# Substitutions in a minibinder against a bacterial transcriptional repressor

Target, a bacterial transcriptional repressor: MAATSAHRVSTGERINADAKPGRLQKALENRRVRLTRQRRAILQVMDSAERHLDAGAILDRAQKIDSRVHRVTVYRTIDLLKRYGLIDELDLLHLRGDQHYYESHGPRDHIHVACLRCGKVREFESSLFEQMKAQIERDCNLKITVTRTEIGGYCESCRK

Starting binder: SFERNADIFIRLVERLFYLERKLRENPFDRRLRREYERLRRIVQRLRRYYDRILFPEEVAADQ

Predicted structure:
């Protein structure tokens, strides 16, 4: 995770500052949503994440940026982003009870691979999946607008 | 208290997300739609309540 550094941003003086506006922040600003300091901290965490985060991880990281971030603030921000279709909630396999993971929509679809015993989720990318989607569009005469691909199994430590 | 109500809000939002998924799968299920609409109204009231507490600058700027 390379983009977790927090830097002070002056009024326009640091066009090339280490922090850059992320996809989620730009999308909300384009919708004229007013952003408090607390919400900006949450968005910075979510935009910098390379992988899915649960709400607890988002809270912990956001509090390092702005200690006033509260758990409700995180959930309200997640709720807002979901209403706008900017993130997706991972509810893989329904085996882990109340643990929910959140990720922004990225340029490539991921395949989610979950262990059915311990509940760990990994992201898997493959050009073969992209080729399969292209074949489906050709052979089934449709434009794919959504995919949700989950693979469940047992990781090495849980296979017995 | 504030923390207990926050836990309730979070559970209700997660329930609402679940019902939205179920309605995408079963869009004409009348029981699901009624439950969703009832919960949506409750959650919307809580959203506005927490926005005033957590984001007062955002709410005040709209007035």
């Amino acid at each position: 995770m390379a983009a977790t550094s927090a830097h002070r941003v002056s009024t326009g003086e640091r066009i090339n500052a280490d922090a850059k506006p992320g996809r989620l922040q730009k999308a909300l600003e384009n919708r004229r949503v007013r952003l408090t300091r607390q919400r900006r901290a949450i968005l910075q965490v979510m935009d910098s994440a390379e992988r899915h985060l649960d709400a607890g991880a988002i809270l912990d990281r956001a509090q390092k940026i702005d200690s006033r971030v509260h758990r409700v603030t995180v959930y309200r921000t997640i709720d807002l982003l979901k209403r706008y279709g900017l993130i997706d909630e991972l509810d893989l396999l329904h085996l882990r009870g109340d643990q929910h993971y959140y990720e922004s929509h990225g340029p490539r679809d991921h395949i989610h691979v979950a262990c059915l015993r311990c509940g760990k989720v990994r992201e898997f990318e493959s050009s073969l999946f992209e080729q399969m989607k292209a074949q489906i569009e050709r052979d089934c005469n449709l434009k794919i607008t959504v995919t949700r691909t989950e693979i469940g199994g047992y990781c090495e430590s849980c296979r017995k | 208290s504030f923390e207990r109500n926050a836990d309730i809000f979070i559970r209700l939002v997660e329930r609402l997300f679940y019902l939205e998924r179920k309605l995408r799968e079963n869009p004409f299920d009348r029981r699901l739609r009624r439950e969703y609409e009832r919960l949506r109204r409750i959650v919307q009231r809580l959203r506005r309540y927490y926005d005033r507490i957590l984001f007062p600058e955002e709410v005040a700027a709209d007035q």

All structures and changes in binding described here are predicted computationally, and none is confirmed by measurement.

## Round 1: Ala6Leu

Problem: Is the target predicted to be bound less tightly after Ala6Leu?

Solution: Yes, less tightly. This enlarges a side chain in the binder's first helix, but neither version docks reliably, so contacts cannot explain the decline. The starting design remains the current lead.

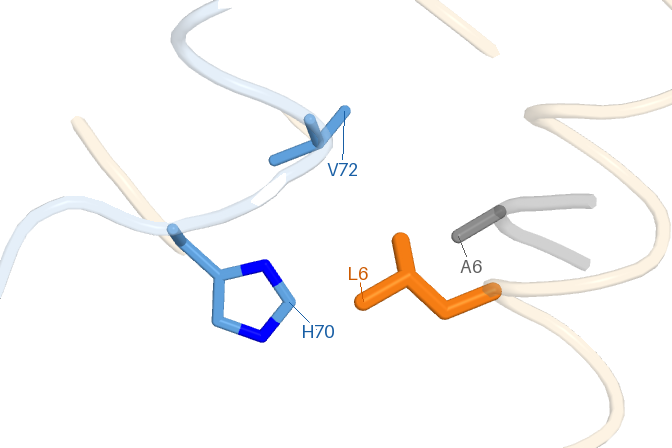
Ala6Leu near target His70 and Val72, with the old side chain gray, the new one orange and target residues blue. Only one of the repeated predictions is pictured each time, with dashes for its possible hydrogen bonds; only those that persist from model to model count as bonds in the text.

## Round 2: Phe2Trp + Ala6Leu + Phe9Val

Problem: Should we worry that Phe2Trp + Ala6Leu + Phe9Val might harm binding?

Solution: Yes, binding is predicted to worsen. Reshaping these hydrophobic first-helix positions leaves the placement uncertain, and the set is dropped.

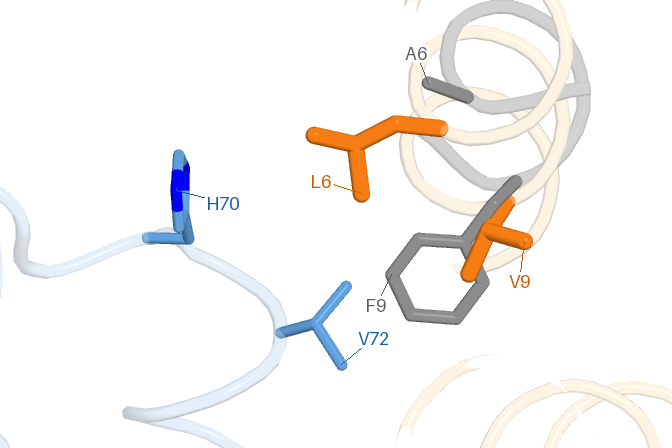
Ala6Leu and Phe9Val with target His70 and Val72, the old binder overlaid on the new pose.

## Round 3: Ile10Phe + Phe17Tyr + Asp51His

Problem: Identify the impact of Ile10Phe + Phe17Tyr + Asp51His on binding strength.

Solution: Predicted strength decreases. The substitutions span the first two helices, and without a dependable docking none can be singled out. The lead stands.

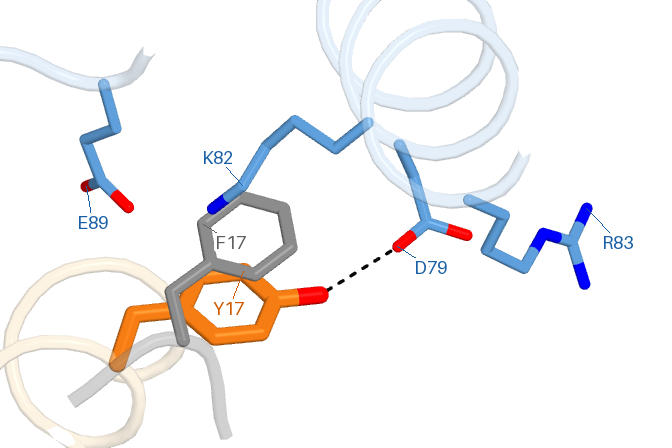
Phe17Tyr with target Asp79, Lys82, Arg83 and Glu89.

## Round 4: Phe2Tyr + Ile10Pro + Glu57Arg

Problem: Will Phe2Tyr + Ile10Pro + Glu57Arg loosen binding?

Solution: Yes, it is expected to. Proline may disrupt the first helix, but a charge also reverses in the third, and the docking stays unresolved. The set is discarded.

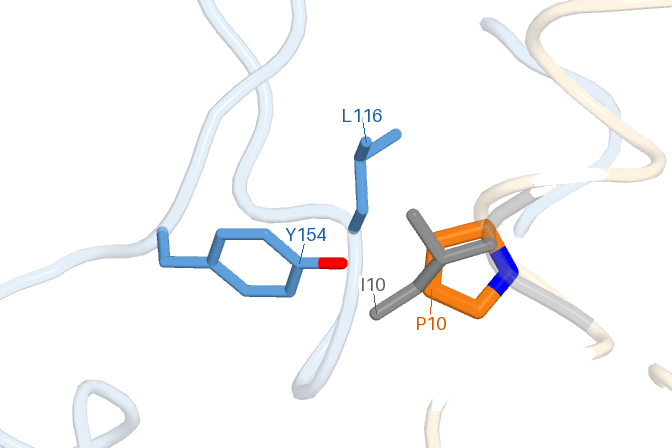
Ile10Pro with target Leu116 and Tyr154, the old binder overlaid on the new pose.

## Round 5: Phe2Trp

Problem: Is Phe2Trp alone a cause for concern?

Solution: No, it seems to leave predicted binding about the same. The larger ring does not settle the binder's placement, and Phe2 stays.

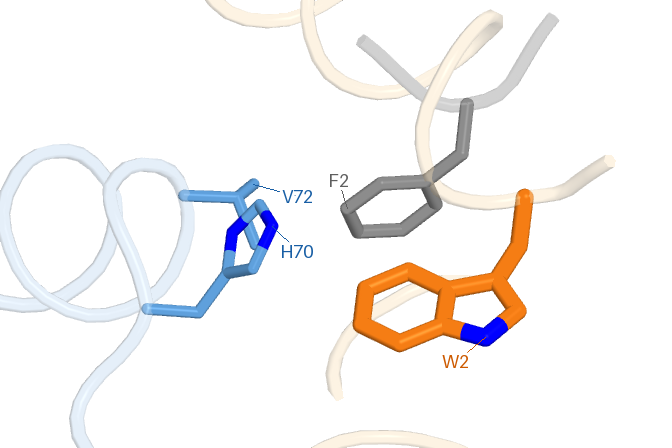
Phe2Trp with target His70 and Val72.

## Round 6: Arg47Gly

Problem: Determine how Arg47Gly affects binding strength.

Solution: Predicted strength increases greatly. The binder now docks convincingly, with Gly47, in its second helix, just grazing target Arg76. Glycine contributes little contact, so the likely benefit is removing a long, positive side chain that would crowd and repel the target's arginine. This design becomes the current lead.

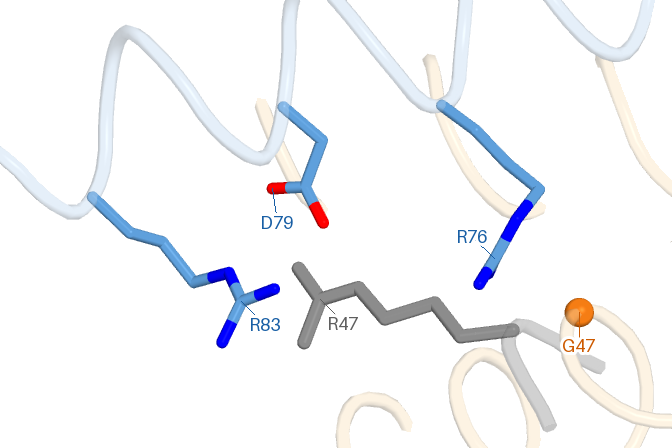
Arg47Gly with target Arg76, Asp79 and Arg83.

## Round 7: Phe2Ser

Problem: Will the target be held less tightly after Phe2Ser?

Solution: Yes, less tightly in the prediction. Binder Phe2 rests against target His70, whereas serine makes no lasting contact. A large ring apparently helps anchor this end of the first helix, so Phe2 is retained.

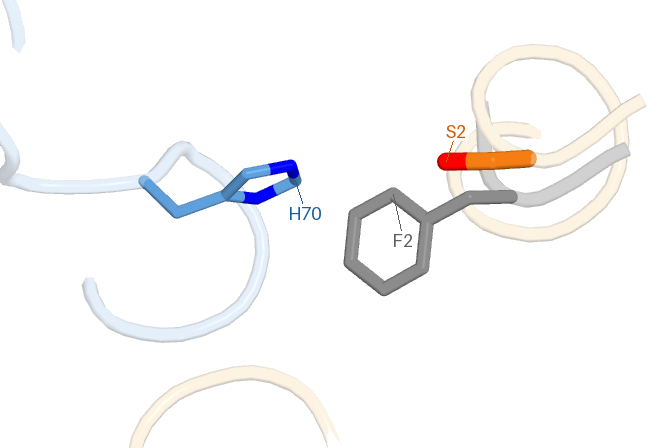
Phe2Ser with target His70.

## Round 8: Phe17Asn

Problem: Might Phe17Asn damage binding?

Solution: Yes, binding is predicted to worsen. Binder Phe17 lies across target Ile78, Asp79 and Lys82, while the smaller, polar asparagine meets target His100 in a shifted pose. Binder Arg24 gains a salt bridge to target Asp91, but binder Glu3 loses its bonds to target Arg71. The ring probably helps hold the first helix in place, and it stays.

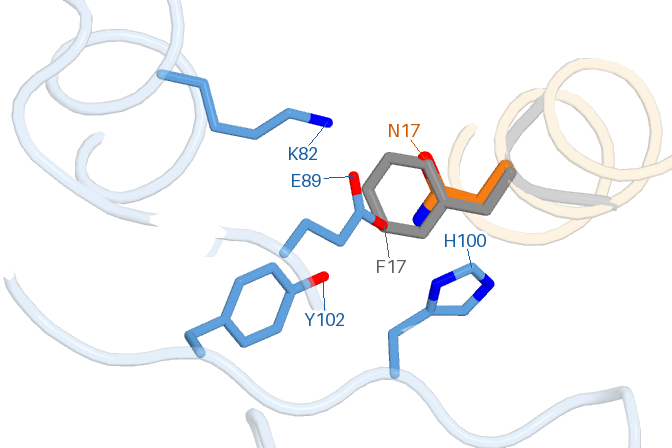
Phe17Asn with target Lys82, Glu89, His100 and Tyr102, the old binder overlaid on the new pose.

## Round 9: Asp62Ser

Problem: Identify the effect of Asp62Ser on binding strength.

Solution: Predicted strength is essentially unaffected. Binder Asp62, in the third helix, only brushes target Arg34, so losing that contact appears to cost little. The lead is unchanged.

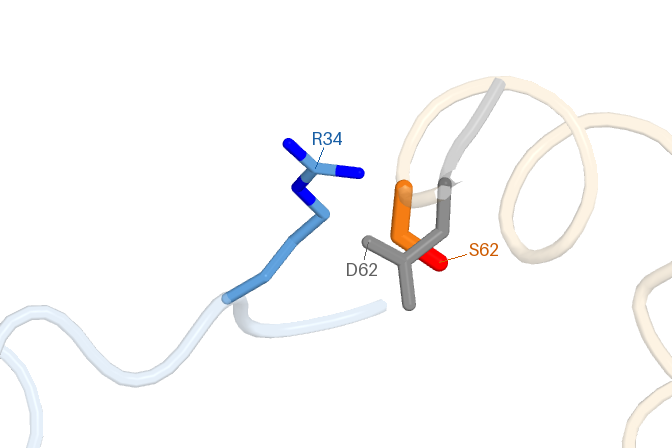
Asp62Ser with target Arg34.

## Round 10: Asp62Val

Problem: Will Asp62Val weaken the hold on the target?

Solution: No, the modelled hold is about equal. Hydrophobic valine, like serine, finds no stable partner, suggesting that this position is peripheral. Aspartate remains.

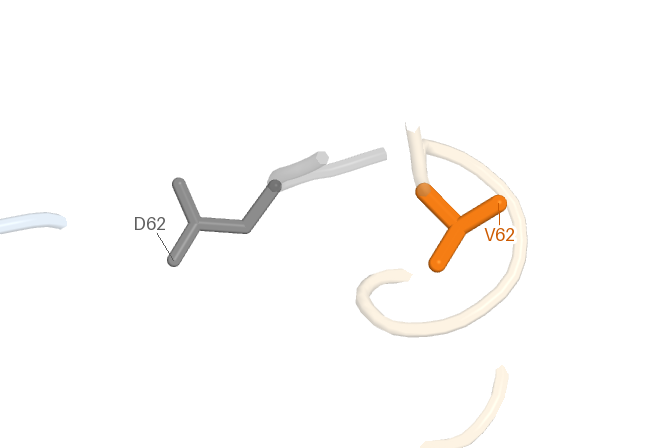
Asp62Val, with no target residue close enough to draw.

## Round 11: Arg21Lys

Problem: Should we be uneasy about Arg21Lys?

Solution: No, predicted binding hardly moves. This first-helix position trades a salt bridge with target Glu89 for one with target Asp91. Either positive side chain seems to suit these acidic neighbors, and the lead keeps arginine.

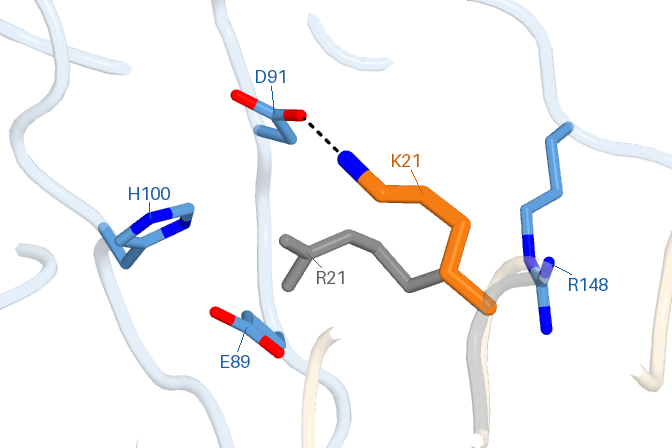
Arg21Lys with target Glu89, Asp91, His100 and Arg148.

## Round 12: Glu14Ala + Phe17Ala + Asp62Glu

Problem: Assess the impact of Glu14Ala + Phe17Ala + Asp62Glu on binding strength.

Solution: Predicted strength falls sharply. Binder position 14 loses its hydrogen bond and packing with target Tyr75, position 17 leaves target Ile78, Asp79 and Lys82, and position 62 loses its faint contact. The pose shifts, breaking salt bridges from binder Glu20 and Arg21 to target Lys82 and Glu89, respectively. The alanines are the likelier causes, given the tolerance at 62, but their shares cannot be separated. The set is rejected.

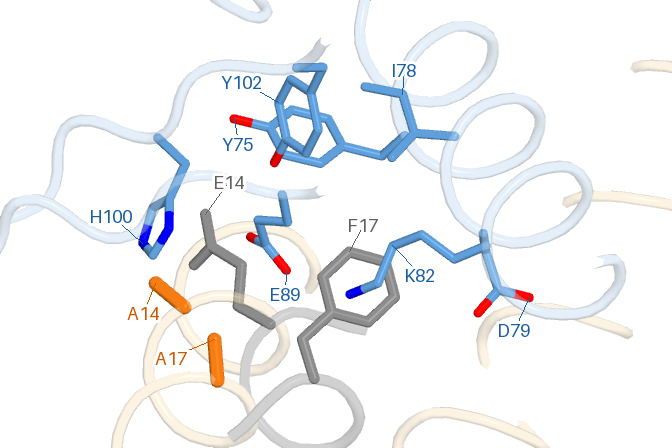
Glu14Ala and Phe17Ala with target Tyr75, Ile78, Asp79 and Lys82.

## Round 13: Ile10Phe

Problem: Will the target be bound less tightly after Ile10Phe?

Solution: Yes, far less tightly by prediction. Binder Ile10 nestles against target Arg71 and Tyr75, and with phenylalanine the binder no longer docks reliably. The space probably suits a compact aliphatic side chain better than a rigid ring. Ile10 stays.

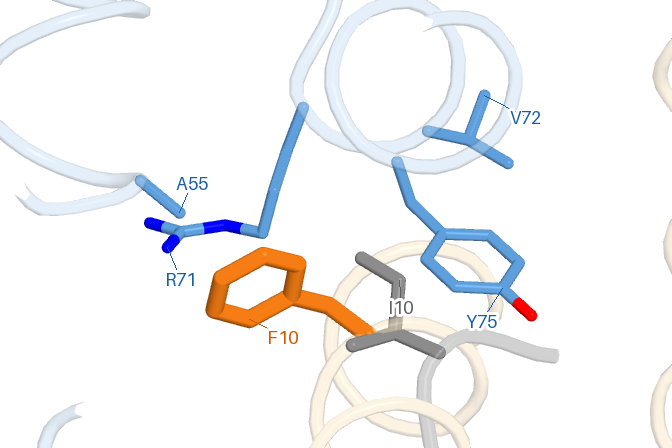
Ile10Phe with target Ala55, Arg71, Val72 and Tyr75.

## Round 14: Phe55Tyr

Problem: Could Phe55Tyr spoil binding?

Solution: No, it is predicted to enhance it. In the loop after the binder's second helix, Phe55 contacts target Thr36, Gln38 and Thr73. Tyrosine keeps the last two, reaches target Arg68, and hydrogen-bonds to target Thr73 and the backbone of Arg68 and His70. Its hydroxyl plausibly satisfies this polar pocket. Binder Glu57 also gains a salt bridge to target Arg68, although binder Leu54 leaves target Val72. This becomes the current lead.

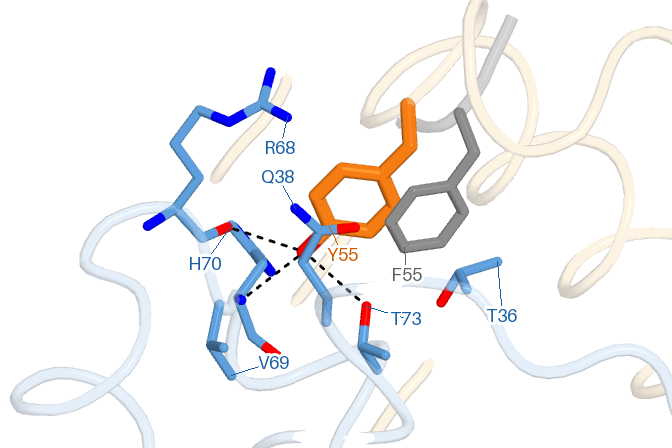
Phe55Tyr with target Thr36, Gln38, Arg68, His70 and Thr73.

## Round 15: Phe17Trp + Tyr50Leu + Glu58Tyr

Problem: Identify the impact of Phe17Trp + Tyr50Leu + Glu58Tyr on binding strength.

Solution: Predicted strength increases. Binder Trp17 keeps the phenylalanine's contacts, extends to target Tyr75 and hydrogen-bonds to target Asp79, as its broad ring and NH group allow. Binder Leu50 preserves contact with target Val72, which binder Leu54 regains. Binder Tyr58 stays against target Thr36 and hydrogen-bonds to Gln38, giving up glutamate's bonds to target Arg34 and Arg37. Binder Arg21 loses its salt bridge. No single substitution can claim the gain, and all three pass into the current lead.

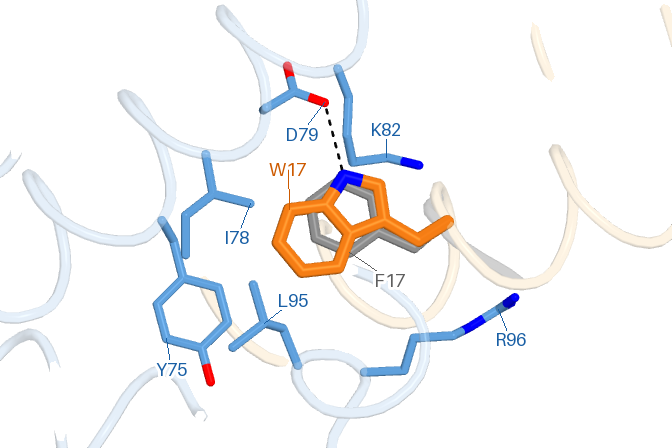
Phe17Trp with target Tyr75, Ile78, Asp79 and Lys82, the old binder overlaid on the new pose.

## Round 16: Ala6Leu + Arg40Lys + Leu54Met

Problem: Will Ala6Leu + Arg40Lys + Leu54Met loosen binding?

Solution: Yes, predicted binding is much weaker. Binder Ala6 skims target His70, Arg71 and Val72, whereas leucine presses on Val72. In the second helix, Lys40 lacks arginine's salt bridge to target Asp79, and Met54 lacks leucine's backbone hydrogen bond with target Arg68. The pose shifts, pulling binder Phe2 and Glu3 off target His70. Crowding at position 6 may contribute, since Ala6Leu alone also fares worse in round 1, but it is not isolated here. The set is dropped.

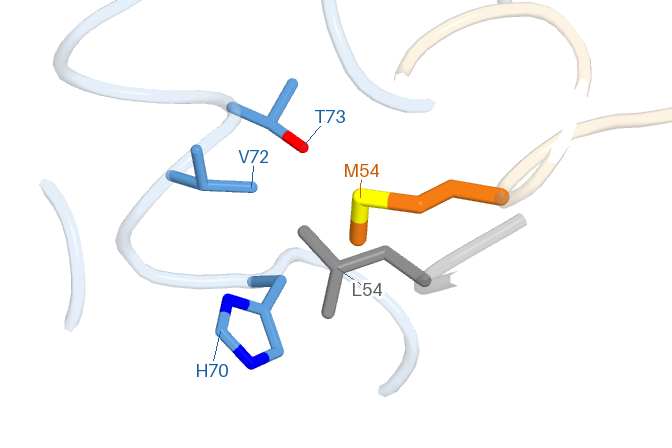
Leu54Met with target His70, Val72 and Thr73.

## The final design

The best design comes from round 15 and carries Phe17Trp + Arg47Gly + Tyr50Leu + Phe55Tyr + Glu58Tyr. It has a confidently modelled interface and is predicted to bind far better than the start.

Final binder: SFERNADIFIRLVERLWYLERKLRENPFDRRLRREYERLRRIVQRLGRYLDRILYPEYVAADQ

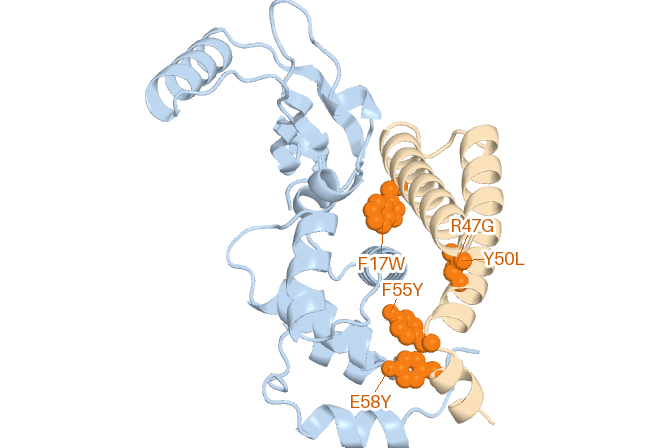
The final complex, with the target pale blue, the binder pale orange and side chains that differ from the start as orange spheres.

## What this target wants

The predictions favor a binder that covers the target helix running through Arg71 to Arg83, along with the loop before it. Binder position 47 needs to leave room for target Arg76, and glycine, the only replacement tried, does so.

Along the binder's first helix, they favor an aromatic ring at 2 against target His70, isoleucine at 10 against target Arg71 and Tyr75, and a large aromatic at 17 over target Ile78, Asp79 and Lys82. Tyrosine at 55 supplies hydrogen bonds to the target loop. Binder Leu50 and Leu54 cover target Val72, and binder Glu14 bonds to target Tyr75, though none is tested alone.

Complementary charges surround this core: binder Glu3 and Asp7 pair with target Arg71, Glu20 with target Lys82, Arg40 with target Asp79, and Glu57 with target Arg68. Binder position 62 appears tolerant, even though its aspartate pairs with target Arg34 in the final model.

The predictions disfavor arginine at binder position 47, phenylalanine at 10, small side chains at 2 or 17, and probably leucine at 6.